Student: How does a nanobody grip a site where oily helical side chains lie among charged and polar groups that are costly to take out of water? The target is an HTH arsR-type domain-containing protein.

Target sequence: MQRLAETFKVLGDSMRTKIIFALSQEELCICDIANLLGATKSAVSHQLRILRNMRLVKNRKEGKMVFYPLDDEHITNLFSECLRHVEEYD

Starting nanobody: EVQLVESGGGLVQPGGSLRLSCAASGFEFLFYAMSWVRQAPGKGLEWIGRIGIAGNTDYNPSLQSLVTISRDNSKNTLYLQMNSLRAEDTATYYCARNYDRYGRMNYWGQGTTVTVSS

Computed backbone of the complex, before any changes:
Amino acid sequence: MQRLAETFKVLGDSMRTKIIFALSQEELCICDIANLLGATKSAVSHQLRILRNMRLVKNRKEGKMVFYPLDDEHITNLFSECLRHVEEYD
Amino acid sequence: EVQLVESGGGLVQPGGSLRLSCAASGFEFLFYAMSWVRQAPGKGLEWIGRIGIAGNTDYNPSLQSLVTISRDNSKNTLYLQMNSLRAEDTATYYCARNYDRYGRMNYWGQGTTVTVSS
Repeated sequence: MQRLAETFKVLGDSMRTKIIFALSQEELCICDIANLLGATKSAVSHQLRILRNMRLVKNRKEGKMVFYPLDDEHITNLFSECLRHVEEYD
Repeated sequence: EVQLVESGGGLVQPGGSLRLSCAASGFEFLFYAMSWVRQAPGKGLEWIGRIGIAGNTDYNPSLQSLVTISRDNSKNTLYLQMNSLRAEDTATYYCARNYDRYGRMNYWGQGTTVTVSS
């Protein structure tokens, strides 16, 4: 129960929510995430470290690039259900 | 509400070119991958391709040489450029919003009809 609550606290940040949602669509590198959000690479790197510590994202090296997939399909499905809920009341 | 409105369809001669547009509203367009799908009369749905949130494209191999997908995030608009059109390209063309990295789609436009005929 306590770990679940901590996870939701981490997700309750606007920037972290946007990062996870983008990653639910596509595996992205820091440059892509920074461009998408209009943020610095340093700010994005900081947020990714928080998300990795909570096991919400992983990193994957492909050649010279590092990509950030979500840790598993459960996180993708969670965001999909939340999106469906929010859009049902739009 | 999520809305996708396709436009640019019509009658075109064989060998011609056409650019379709999809105007998106009711959601943050730049955060979603988008797809084009078509349906020829009396046939099932055929996936044309998608464009990711980083701008990378992925196409149905059978259509790859004929189509180009692009997006303009400042105008919330998705585009499909089609070249060297043939009678078999006659179809209703739909844009769709992907909602995850597995390519699943949850909103569709009403479609725009392209007829390729001499």

Tutor: It must cover the oily surface while giving buried polar groups partners. Structures and binding outcomes here are all computed, not measured. Numbering runs sequentially along each chain, without an antibody scheme. Each trial mutates the incumbent, the best binder so far.

Student: Binder Tyr32, in CDR1, rests against target Phe21. Does Y32P weaken binding?

Tutor: Yes, it is predicted weaker, so the start remains the incumbent. No reliable pose emerges. Proline removes the aromatic ring and constrains the backbone, and either could matter.

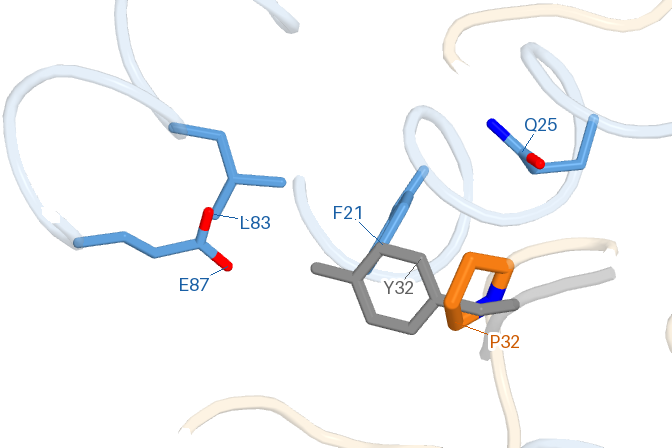
Y32P near target Phe21 and Leu83, with the old side chain gray, the new one orange and target residues blue. The close-ups each come from a single predicted structure, whose polar contacts are dashed; only those that persist from model to model count as bonds in the text.

Student: Briefly, what about Y32V with D100T? Besides that ring on target Phe21, this replaces CDR3's Asp100, which grazes target Ser24, Gln25 and Thr76.

Tutor: It greatly impairs predicted binding and is dropped. The pose is again uncertain. Losing the ring may contribute, but the mutations cannot be separated.

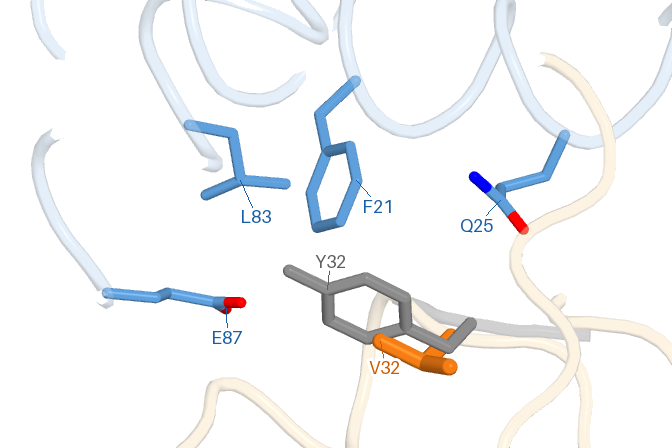
Y32V beside target Phe21, Gln25 and Leu83.

Student: Binder Arg101, in CDR3, salt-bridges to target Glu27, lies against Gln25 and hydrogen-bonds backbone to backbone with Ser24. Is R101W stronger or weaker?

Tutor: Neither; the prediction is comparable, and the incumbent stays. Tryptophan loses the salt bridge but keeps the other two contacts, while some shift elsewhere. The charge seems dispensable.

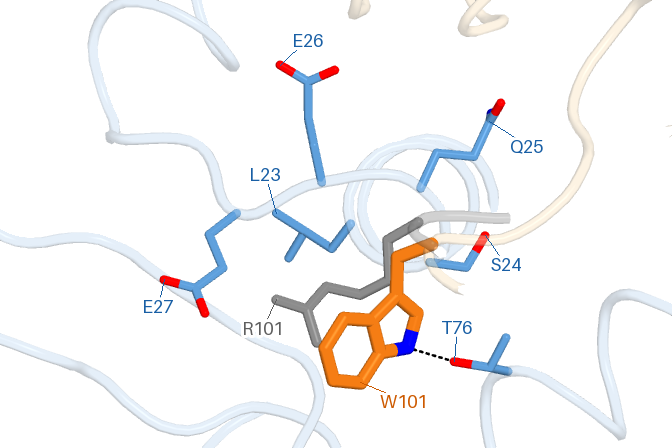
R101W with target Ser24, Gln25 and Glu27.

Student: Imagine only F27Y and R50H. CDR1's Phe27 has no lasting target contact, and CDR2's Arg50 just brushes target Gln25 and Glu26. How does affinity compare?

Tutor: Modelled affinity is roughly unchanged, so neither is kept. Neither new residue steadily engages the target, suggesting little is at stake.

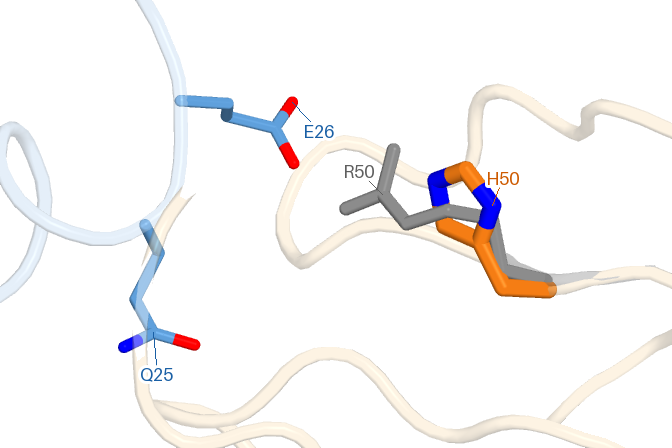
R50H near target Gln25 and Glu26.

Student: What is the outcome of F31R with R97E? CDR1's Phe31 nestles among target Lys18, Phe21, Leu36 and Leu37, while CDR3's Arg97 pairs with target Glu87.

Tutor: A predicted reduction, so both are discarded. Arginine at 31 retains only target Phe21, and glutamate at 97 loses the salt bridge. New CDR2 hydrogen bonds apparently cannot compensate. Poorer hydrophobic cover, an acid facing an acid, or both could be responsible.

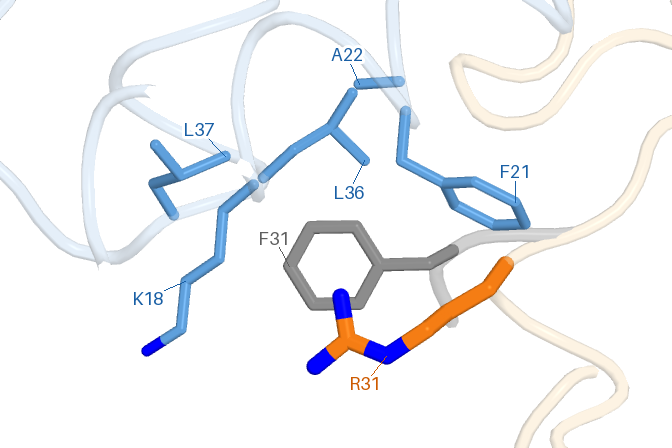
F31R with target Lys18, Phe21, Leu36 and Leu37.

Student: Back to binder Arg101, on target Ser24, Gln25 and Glu27. I wonder whether R101G weakens binding.

Tutor: It is predicted to be equivalent, leaving the incumbent in place. Glycine keeps just the backbone bond to target Ser24, which needs no side chain and may be this position's main contribution.

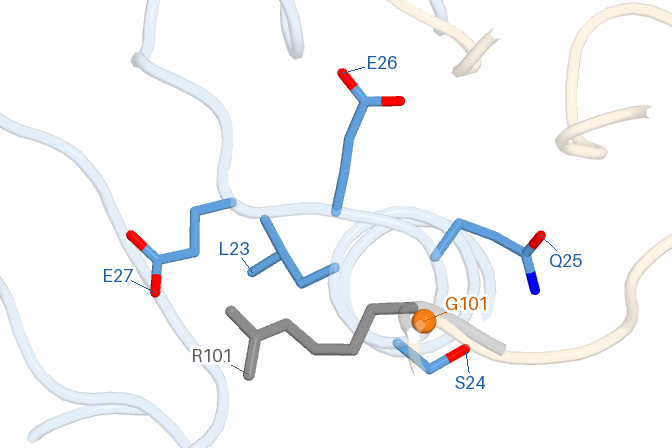
R101G alongside target Ser24, Gln25 and Glu27.

Student: CDR3's Tyr99 makes a backbone hydrogen bond to target Gln25 and leans on Ser80. Briefly, Y99D and binding?

Tutor: It impairs computed binding and is rejected. With no trustworthy pose, I can only infer that a short, charged side chain replaces tyrosine's packing poorly.

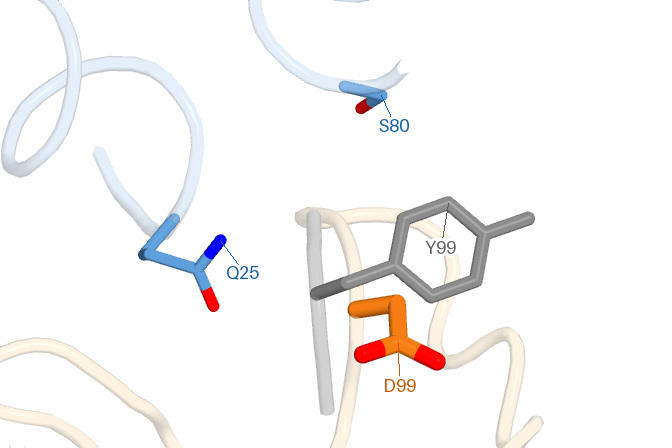
Y99D near target Gln25 and Ser80.

Student: Take Y99M with R101I, replacing the tyrosine on target Gln25 and Ser80 and the arginine on target Ser24, Gln25 and Glu27. Stronger or weaker?

Tutor: Stronger in the prediction, and this becomes the incumbent. Both backbone bonds survive, and isoleucine lies along target Ser24, Gln25 and Glu26. Elsewhere, binder Asn56 gains a hydrogen bond to target Glu26, and binder Arg104 a salt bridge to target Glu73. The nonpolar pair may seat CDR3 better, though neither mutation earns the credit alone.

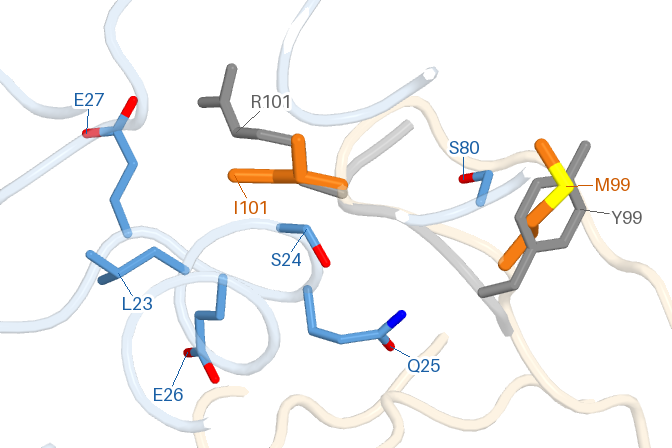
Y99M and R101I with target Ser24, Gln25, Glu26 and Ser80.

Student: Imagine that incumbent with I53V and Y102T. CDR2's Ile53 touches target Ala22, Gln25 and Leu28, with a backbone bond to Glu26; CDR3's Tyr102 covers target Glu73 and Thr76. How does it compare?

Tutor: Expected affinity is similar, so neither is adopted. Valine keeps the backbone bond and touches target Leu28 and Leu36, while threonine makes no stable contact. New contacts, including binder Asp100 bonding to target Ser80, may offset the losses.

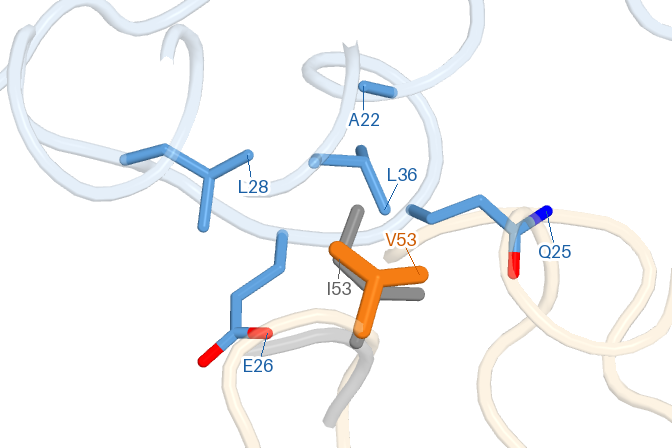
I53V among target Ala22, Glu26, Leu28 and Leu36.

Student: Binder Arg104, in CDR3, salt-bridges to target Glu73 and hydrogen-bonds to Asn77. What comes of R104N?

Tutor: No meaningful predicted shift, and arginine stays. Asparagine loses both interactions, so the contacts do not explain the result.

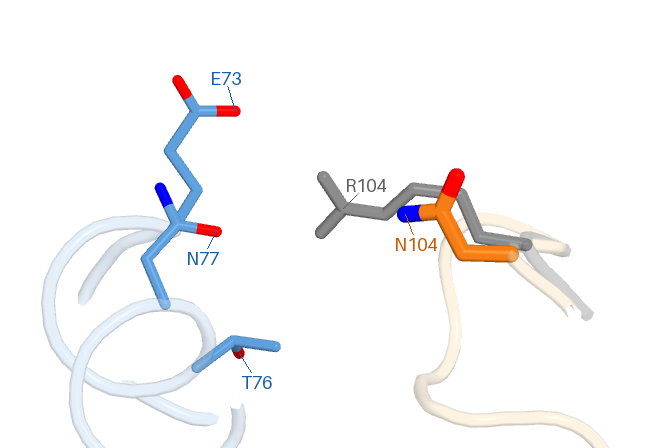
R104N near target Glu73 and Asn77.

Student: Binder Tyr102 sits against target Glu73 and Thr76. Might Y102F make a weaker binder?

Tutor: Just an equivalent one, as modelled, so the incumbent holds. Phenylalanine keeps both contacts, suggesting the hydroxyl adds little, although binder Arg104 loses its salt bridge.

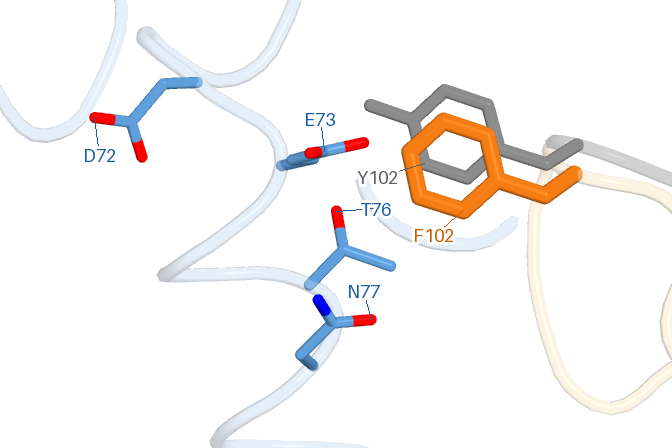
Y102F beside target Glu73 and Thr76.

Student: Binder Tyr107, at the end of CDR3, hardly reaches target Glu87. In short, what does Y107R do?

Tutor: It improves predicted binding and joins the incumbent. Arginine forms a salt bridge with target Glu87, and binder Asn98 gains a backbone bond to target Gln25. A long, positive side chain probably suits this carboxylate better than the ring does.

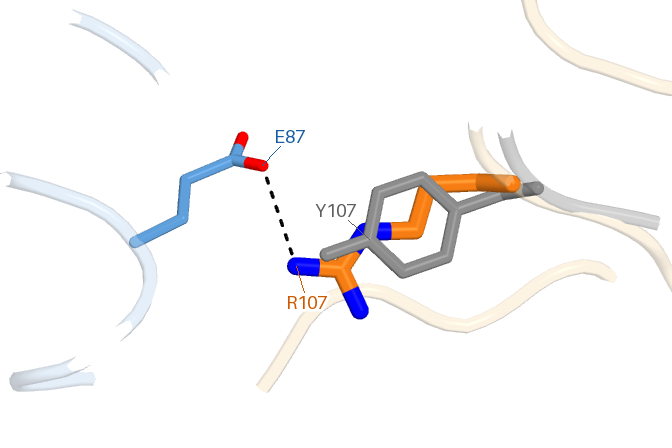
Y107R with target Glu87.

Student: In this incumbent, binder Met99 has its backbone bond to target Gln25 and touches Ser80. Would you call M99L stronger or weaker?

Tutor: Neither; computed binding is comparable, and methionine remains. Leucine makes the same contacts, so a similarly sized nonpolar residue appears sufficient.

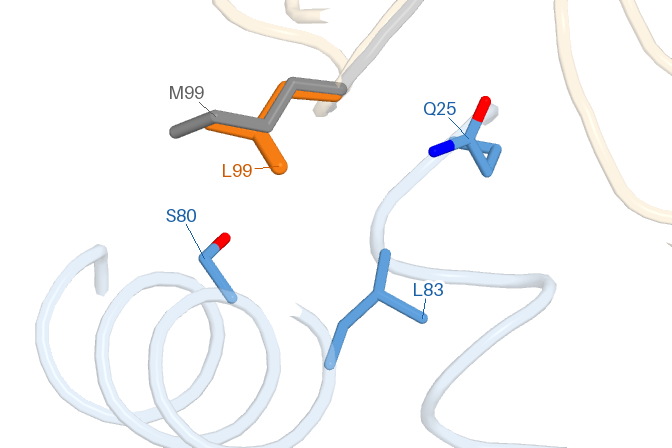
M99L near target Gln25, Ser80 and Leu83.

Student: Suppose the only difference is N56R, where CDR2's Asn56 hydrogen-bonds to target Glu26. How does affinity compare?

Tutor: Predicted affinity is higher, making this the incumbent. Arginine salt-bridges to both Glu26 and Asp32 of the target and rests on its Phe67, while binder Ile53 trades target Leu28 for Leu36. Arginine's reach and broad charged tip likely let it serve two acids at once.

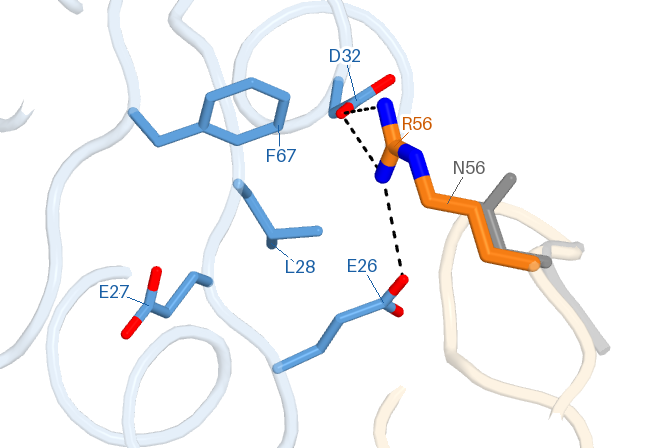
N56R with target Glu26, Asp32 and Phe67.

Student: What results from I53Q with D100Y? Binder Ile53 now contacts target Ala22, Gln25 and Leu36 and keeps its backbone bond to Glu26; binder Asp100 touches target Thr76.

Tutor: A large predicted reduction, so both are dropped. There is no dependable pose to inspect. A polar amide on an oily patch could hurt, as could extra bulk at 100.

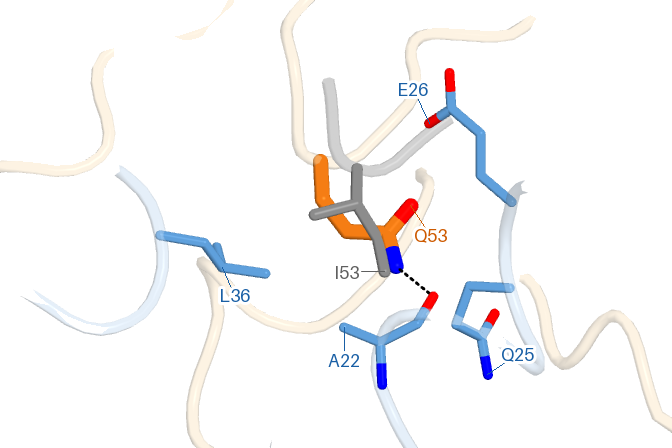
I53Q near target Ala22, Gln25, Glu26 and Leu36.

Student: Binder Asp100 and Tyr102 both touch target Thr76, and the tyrosine also meets target Glu73. Does D100Y with Y102F weaken binding?

Tutor: Yes, it is predicted far weaker, and the incumbent stands. The new tyrosine lies on target Ser24 and Gln25, phenylalanine moves to target Arg84, and binder Ala33 loses its backbone bond to target Gln25. Since Y102F alone is neutral in an earlier incumbent, I suspect bulk at 100 displaces the loop, though D100Y is never tried alone.

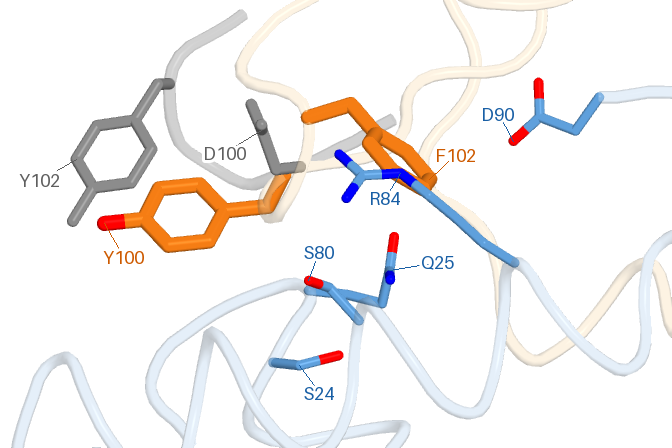
D100Y and Y102F, with the old binder overlaid on the new pose, near target Ser24, Gln25 and Arg84.

Student: Which design is best overall?

Tutor: The one carrying N56R, Y99M, R101I and Y107R. It is predicted to bind far better than the start, with moderate confidence in its interface.

Final sequence: EVQLVESGGGLVQPGGSLRLSCAASGFEFLFYAMSWVRQAPGKGLEWIGRIGIAGRTDYNPSLQSLVTISRDNSKNTLYLQMNSLRAEDTATYYCARNMDIYGRMNRWGQGTTVTVSS

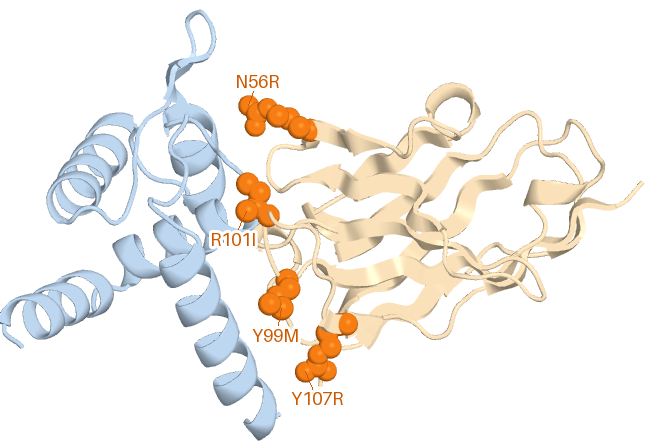
The final complex, with the target pale blue, the binder pale orange and side chains differing from the start as orange spheres.

Student: So what does this target want from a binder?

Tutor: The predictions favor a hydrophobic center with arginines reaching nearby acids. Binder Phe31, Tyr32 and a branched nonpolar residue at 53 cover the patch around target Phe21 and Leu36. Binder Arg56 pairs with target Glu26 and Asp32, while binder Arg97 and Arg107 meet target Glu87. Not every salt bridge counts, since those from binder positions 101 and 104 appear expendable.

In CDR3, they favor backbone bonds to target Ser24 and Gln25, with methionine or leucine at 99 alongside isoleucine at 101; position 102 seems tolerant. They disfavor proline at 32 and aspartate at 99. On the less certain evidence of paired mutations, also avoid arginine at 31, valine at 32, glutamine at 53, glutamate at 97, and replacing binder Asp100 with threonine or tyrosine.